Scientist: The target is an antibiotic biosynthesis monooxygenase from Mycobacteriales: MPQVKVVATMEAKDGAGAEVERVLTDLAGKSRAENGCVSYEVFASAAAPGTFVTIETWADEGALEAHMRGLNLKFAASALREHLAGAPALHPLRPVES

The starting binder is this nanobody, numbered sequentially along its chain: QVQLVESGGGMVQPGGSLRLSCAASGFTNSVLRDSWVRRAPGKGPEWVSTISFLGGRIYYADSVKGRFTISRDNAKNTLYLQMNSLKPEDTALYYCARETLDIFDFEPTLHWGQGTQVTVSS

Structure prediction before any mutation:
Amino acid sequence: MPQVKVVATMEAKDGAGAEVERVLTDLAGKSRAENGCVSYEVFASAAAPGTFVTIETWADEGALEAHMRGLNLKFAASALREHLAGAPALHPLRPVES
Amino acid sequence: QVQLVESGGGMVQPGGSLRLSCAASGFTNSVLRDSWVRRAPGKGPEWVSTISFLGGRIYYADSVKGRFTISRDNAKNTLYLQMNSLKPEDTALYYCARETLDIFDFEPTLHWGQGTQVTVSS
Repeated sequence: MPQVKVVATMEAKDGAGAEVERVLTDLAGKSRAENGCVSYEVFASAAAPGTFVTIETWADEGALEAHMRGLNLKFAASALREHLAGAPALHPLRPVES
Repeated sequence: QVQLVESGGGMVQPGGSLRLSCAASGFTNSVLRDSWVRRAPGKGPEWVSTISFLGGRIYYADSVKGRFTISRDNAKNTLYLQMNSLKPEDTALYYCARETLDIFDFEPTLHWGQGTQVTVSS
């Protein structure tokens, strides 16, 4: 089964950046311990304060589905709900062939 | 407004083939998987096949395995069911179903189309 790369982007509400960073950092640590998580990295935009990005690699689509239904994401999403300007945009990726 | 619209049903003789389509529109939540389910006259729903959103996981009911092929085209937002070697017992109303998840809500939602009729008879 091919690995699945995912990019997620989200915007913190004004004044909420530190809390979003804290929750995402905790989520990343827990996600790395999940079955099938190859990598899970969190970034704050260097140019746009309040913009956060995750870059994730999962061993297969089943691992990603398990993560999306799992408690780690559920708790992080609950903690983020009042601090984000809107829902994260999720982008499961396919490579662009050249 | 979310919508699933099936097409491609019809009448065919035993041994024939049909290709069903399910066009999806209006979905903004993360799609987890799509399925075909059929309801034969006087019977309850029978699961036929499931495909994950990225196509990496595909499953079939034993009764159709080897004869039916599920596929999807995400660029066209369309699910397909290729049905070969059709039998009278395949006669049913065929529905597509889509499971979505809103990451803030954590309650997956199952969406249904209206169905397309397949009739296999001599």

Colleague: Every structure and every effect on binding described here is computed, not measured.

Scientist: The first trial takes the starting nanobody as the reference. Should L54H in CDR2 with L101Y in CDR3 be considered a gain-of-binding variant?

Colleague: No, it is predicted to lose binding. In the reference, Leu54 lies against target Val4 and Glu61 and hydrogen-bonds to that glutamate through its backbone, while Leu101 rests on target Met68. The variant cannot be placed reliably, so its contacts are unknown, and neither substitution can be singled out.

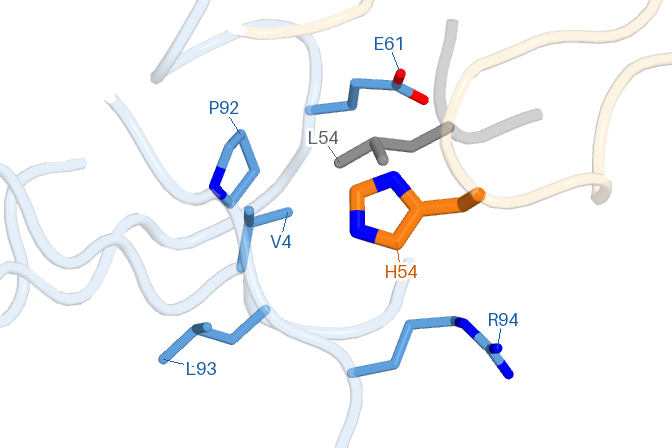
Binder substitution L54H near target Val4, Glu61 and Pro92, with the old side chain gray, the new one orange and target residues blue. These views use one predicted model apiece and draw its polar contacts as dashes; the text goes by what most predictions agree on, which may be fewer bonds.

Scientist: If a variant with S52N and L54R, both in CDR2, were made, would it lose grip on the target?

Colleague: Yes, its grip is expected to loosen. The binder's Ser52 side chain and Leu54 backbone both hydrogen-bond to Glu61, on a target helix. Larger side chains might disturb that arrangement, but there is no dependable model of the variant to confirm it.

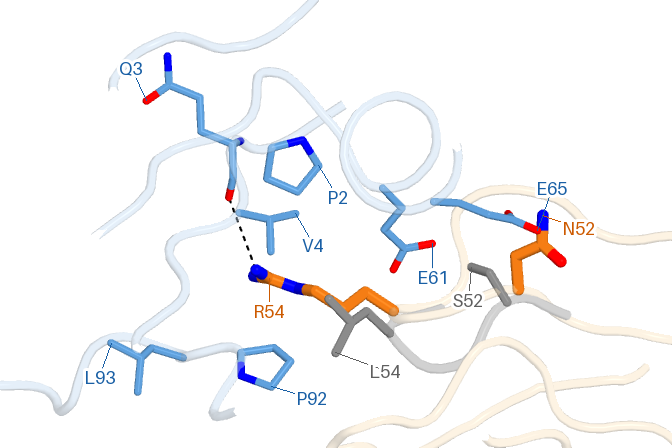
Binder substitutions S52N and L54R near target Val4, Glu61 and Glu65.

Scientist: What is the net effect on binding when the reference takes R57K in CDR2?

Colleague: No net effect is predicted. Arg57 only grazes target Met1, Glu61 and Gly62, and lysine grazes the last two. Keeping the positive charge at such a peripheral position seems to change little, and the reference stays.

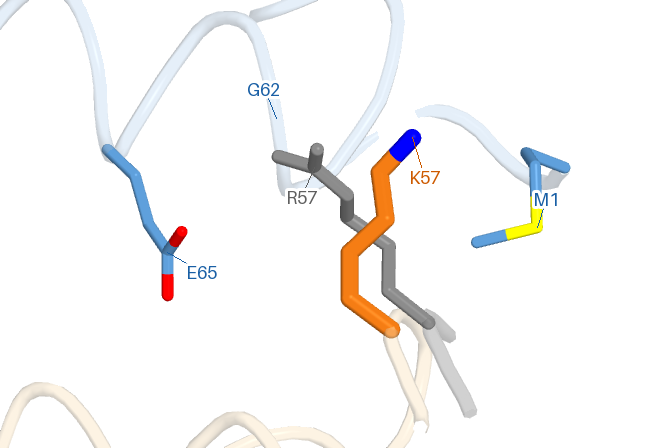
Binder substitution R57K near target Met1, Gly62 and Glu65.

Scientist: Does F104D, in CDR3, improve complementarity at the interface?

Colleague: No, predicted binding is about the same. Phe104 spreads across target Arg81, Leu84, Ala87 and Pro88, whereas aspartate reaches only Ala87. Binder Phe106 also loses its packing against target Lys74. The contacts do not explain why these losses cost so little.

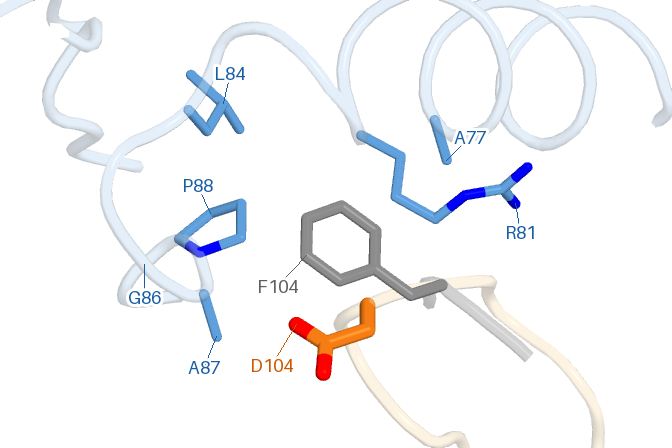
Binder substitution F104D near target Arg81, Leu84, Ala87 and Pro88.

Scientist: Where does the CDR3 pair I103Y and F104V land relative to the reference?

Colleague: On par, by the prediction. Tyr103 keeps the isoleucine's contact with target Pro88 and extends to Leu90. The short Val104 gives up the phenylalanine's packing and merely brushes target Ala77 and Arg81. A gain at one position may offset a loss at the other, but this trial does not separate them.

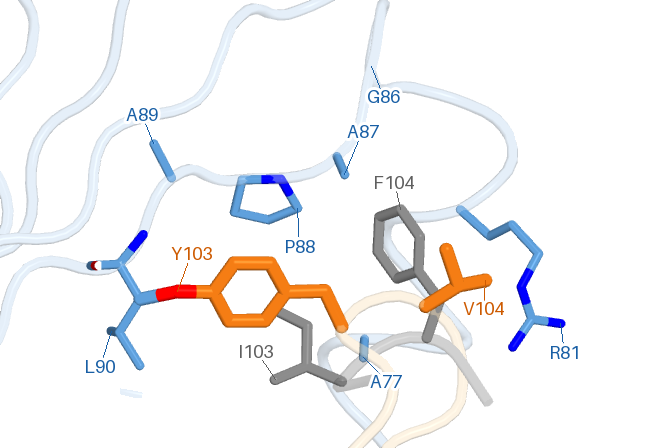
Binder substitutions I103Y and F104V near target Arg81, Pro88 and Leu90.

Scientist: Is binding worse or better with G55Y in CDR2?

Colleague: Worse, as computed. Gly55 makes only slight contact with target Glu61, and no trustworthy placement emerges for the tyrosine variant. Glycine takes little room and allows backbone angles that other residues resist, so a large ring may crowd or reshape the loop.

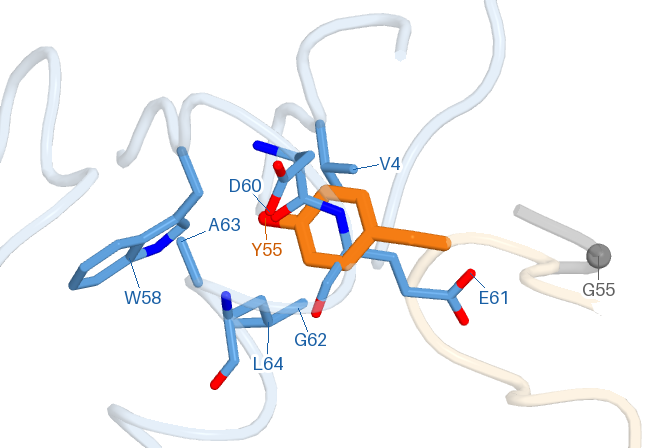
Binder substitution G55Y, laid onto the reference's pose, near target Val4, Asp60 and Glu61.

Scientist: Should L54R on its own be considered a gain-of-binding variant?

Colleague: No, it loses predicted binding even with binder Ser52 intact. The variant's position on the target is uncertain. A reasonable inference is that leucine suits the nonpolar Val4, on a target strand, better than a long, charged side chain does, despite the acidic Glu61 nearby.

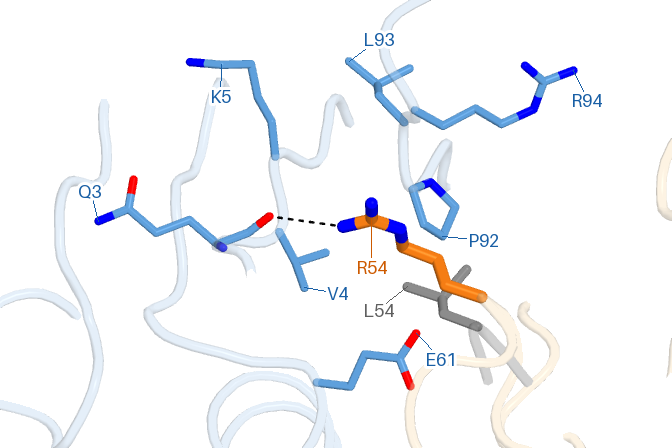
Binder substitution L54R near target Val4, Glu61 and Pro92.

Scientist: If R33N in CDR1 were combined with G55H, would the nanobody lose grip?

Colleague: Yes, its modelled grip loosens. Arg33 forms a salt bridge with target Glu65, although it also sits near the like-charged Arg69. Asparagine cannot make that bridge, and histidine adds bulk where Gly55 skims target Glu61. Either could matter, and the variant yields no reliable complex to decide between them.

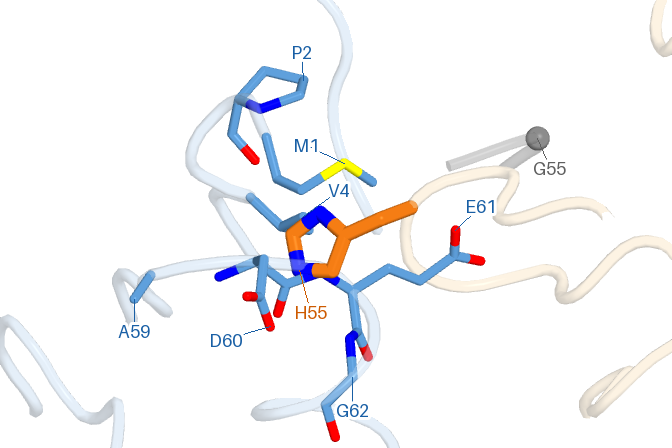
Binder substitution G55H, laid onto the reference's pose, near target Val4, Asp60 and Glu61.

Scientist: What is the net effect of L101F together with F104M?

Colleague: Essentially none is predicted. Phe101 rests on target Met68 as leucine does. Met104 keeps the phenylalanine's partners, adds target Ala77 and Leu80, and makes a backbone hydrogen bond to Arg81. Binder Ile103 meanwhile trades target Pro88 for Leu73. Touching more residues brings no evident advantage here, so the pair is not kept.

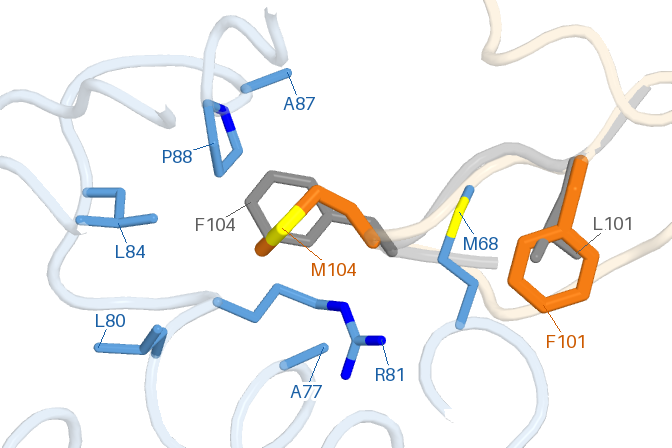
Binder substitutions L101F and F104M near target Met68, Ala77, Leu80 and Arg81.

Scientist: Do L54K and G55P improve complementarity with the target?

Colleague: No, predicted binding worsens, and the new contacts cannot be assigned with confidence. Lysine puts a charge where Leu54 meets target Val4 and Glu61. Proline stiffens the backbone and removes an amide hydrogen near that glutamate. Both are plausible causes.

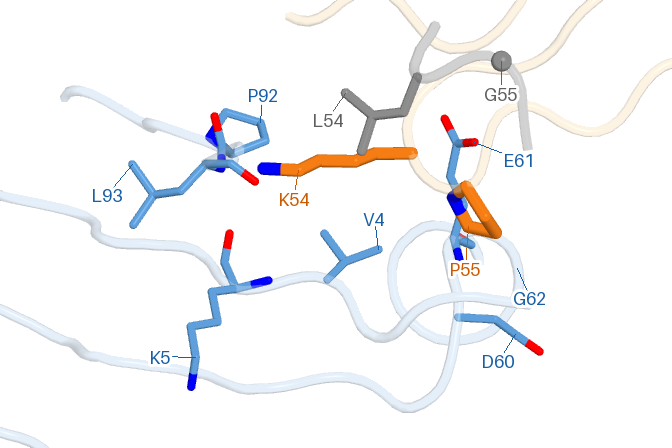
Binder substitutions L54K and G55P, laid onto the reference's pose, near target Val4, Glu61 and Pro92.

Scientist: Where does L32N in CDR1 with F106Y in CDR3 land relative to the reference?

Colleague: Level with it in predicted binding. Asn32 loses the leucine's contact with target Met68 and finds no steady partner. Tyr106 keeps the packing on target Lys74, adds Ser78, and hydrogen-bonds to both. Binder Asn29 also gains contact with target Ala89 and hydrogen bonds to the backbones of Pro88 and Leu90. These additions may only balance the lost nonpolar contact, since polar groups must shed water to pair.

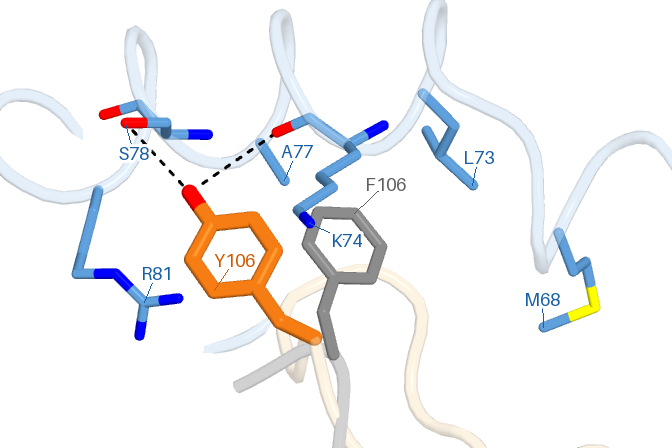
Binder substitution F106Y near target Lys74 and Ser78.

Scientist: Is binding worse or better with L101M and F106V?

Colleague: Neither; it is computed to be about unchanged. Leu101 and Phe106 sit against target Met68 and Lys74 respectively, while their replacements make only glancing contact. That suggests neither original side chain contributes much. The starting nanobody remains the reference.

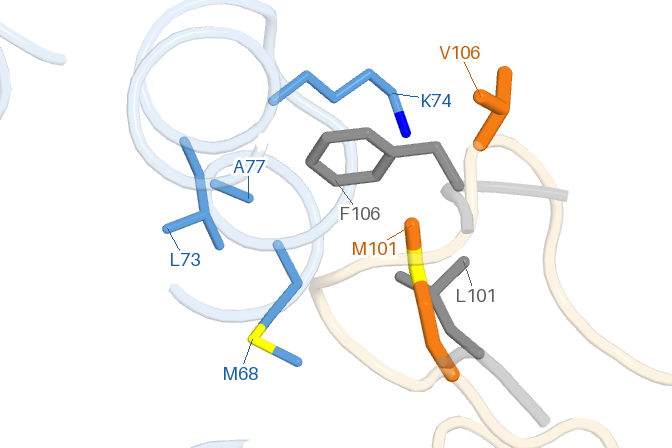
Binder substitutions L101M and F106V near target Met68 and Lys74.

Scientist: Should F106H be considered a gain-of-binding variant?

Colleague: Yes, the predicted gain is large, and it becomes the reference. His106 keeps the contact with target Lys74, adds Arg69, and hydrogen-bonds to the backbone of Met68. Elsewhere, binder Leu32 gains packing on target Arg69, and the binder's Gly55 backbone bonds to target Glu61. Histidine probably suits this spot because its compact ring both packs and offers a nitrogen for hydrogen bonding. Phenylalanine and valine have no such polar group, and tyrosine's hydroxyl reaches different partners.

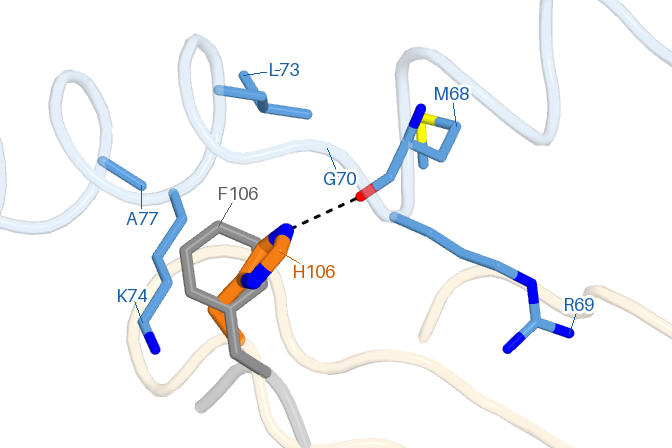
Binder substitution F106H near target Met68, Arg69 and Lys74.

Scientist: If F104R were added to that reference, would it lose grip?

Colleague: Yes, a looser grip is predicted. Phe104 covers target Arg81, Leu84, Gly86, Ala87 and Pro88, but arginine retains only Ala87. Binder Asp105 loses its salt bridge to target Arg81, although His106 picks up target Leu73. Aspartate sheds similar packing without penalty in the starting design, so positive charge near target Arg81 may be the trouble, though the backgrounds differ.

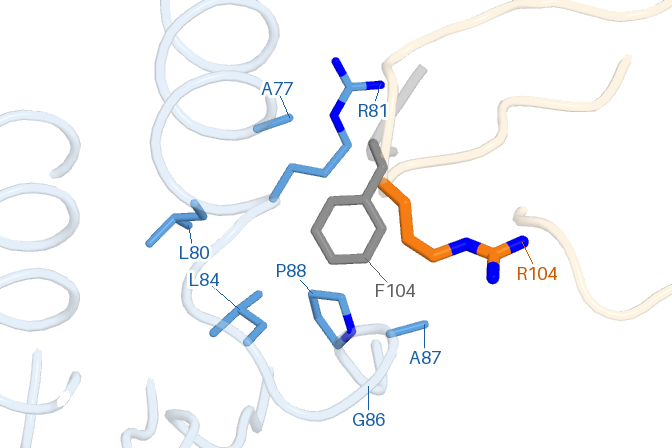
Binder substitution F104R near target Arg81, Leu84 and Ala87.

Scientist: What is the net effect when F104R comes with G56S in CDR2?

Colleague: No net effect is predicted, so neither is kept. Ser56 retains the glycine's backbone hydrogen bond to target Glu61, adds one from its side chain, and touches target Met1. Arg104 packs against only target Gly86 and Ala87, and binder Asp105 again loses its salt bridge. Binder Leu54 also leaves target Pro92, and Gly55 loses its bond to target Glu61. Since F104R alone fares worse, serine appears to compensate.

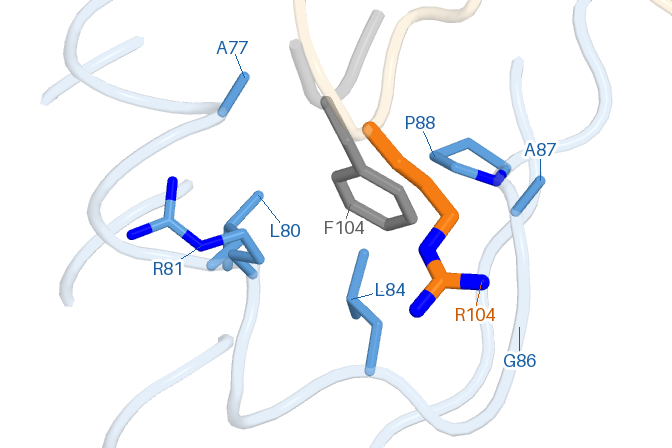
Binder substitution F104R near target Arg81, Gly86 and Ala87.

Scientist: Do I103L and F104L improve complementarity at the interface?

Colleague: Yes, predicted binding improves, and both join His106 in the reference. Ile103 only brushes target Met68 and Ala77, whereas Leu103 settles on Pro88. Leu104 gives up that proline but keeps target Arg81, Leu84, Gly86 and Ala87. Binder Leu32 gains target Met68, and His106 gains target Leu73. The two leucines may share this largely nonpolar surface more effectively, but the credit belongs to the pair.

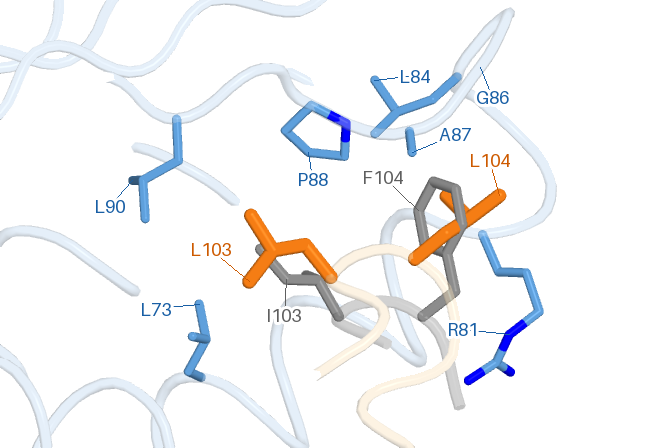
Binder substitutions I103L and F104L near target Arg81, Leu84, Ala87 and Pro88.

Scientist: Where does the CDR2 pair F53W and G56A land relative to this reference?

Colleague: Above it in predicted binding, so both are carried forward. Each position keeps its backbone hydrogen bond to target Glu61. The larger ring of Trp53 also reaches target Met68, Leu90 and Pro92, and the methyl group of Ala56 lies against the glutamate. Together they seem to add packing while preserving the hydrogen bonds, though their separate shares are unknown.

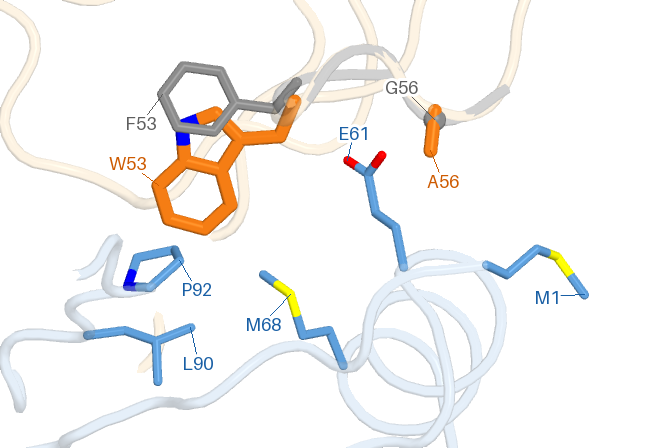
Binder substitutions F53W and G56A near target Glu61, Met68, Leu90 and Pro92.

Scientist: Is binding worse or better with L32D and L104N?

Colleague: Far worse, according to the prediction, and the reference stays. Asp32 loses the leucine's hold on target Met68 and Arg69, while Asn104 keeps target Ala87 but loses Arg81 and Leu84. Binder Trp53, Leu54 and Leu103 also come away from target Met68, Val4 and Pro88 respectively. New contacts, including a salt bridge from binder Glu107 to target Lys74, do not make up for it. Replacing both leucines with polar residues apparently unsettles packing across the interface.

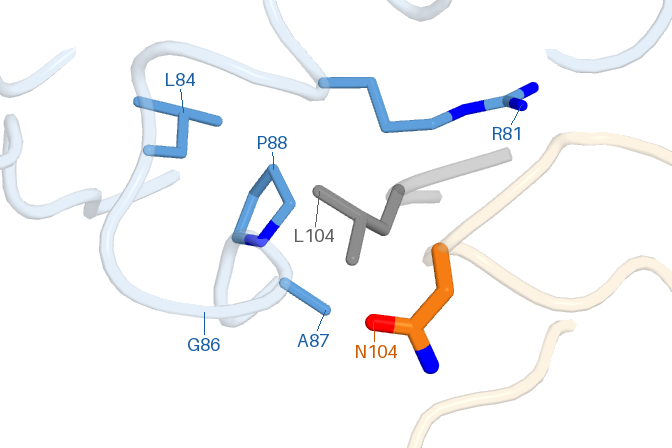
Binder substitution L104N near target Arg81, Leu84 and Ala87.

Scientist: Which design ranks best overall?

Colleague: The one carrying F53W, G56A, I103L, F104L and F106H. Its interface is modelled with confidence, and it is predicted to bind far better than the start. Its sequence is: QVQLVESGGGMVQPGGSLRLSCAASGFTNSVLRDSWVRRAPGKGPEWVSTISWLGARIYYADSVKGRFTISRDNAKNTLYLQMNSLKPEDTALYYCARETLDLLDHEPTLHWGQGTQVTVSS

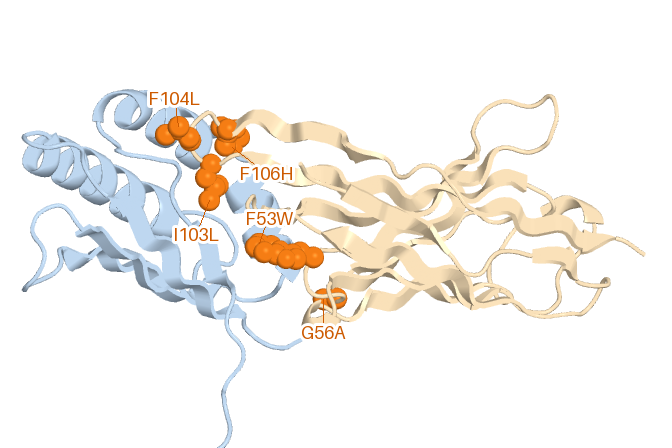
The whole final complex, with the target pale blue, the binder pale orange and the side chains that differ from the start as orange spheres.

Scientist: What does this target want from a binder?

Colleague: The predictions favor a CDR2 that surrounds target Glu61 with hydrogen bonds, from Ser52 and the backbone of residues 53 to 56. That goes with tryptophan at 53, leucine at 54, glycine at 55 and a small residue at 56.

In CDR3 they favor histidine at 106, the clearest single gain, bonded to the backbone of target Met68. Leucines at 103 and 104 cover the target's Pro88, Leu90, Arg81, Leu84 and Ala87. Binder Leu32 and Leu101 rest on target Met68, while Arg33 and Glu99 form salt bridges with target Glu65 and Arg69 respectively, though no trial isolates those contributions.

They disfavor arginine at binder position 54 or 104, bulk at 55, and polar replacements at 32 and 104 together. Overall, the predictions favor keeping the hydrogen bonds to target Glu61 and the Met68 backbone, with well-fitted nonpolar side chains around them.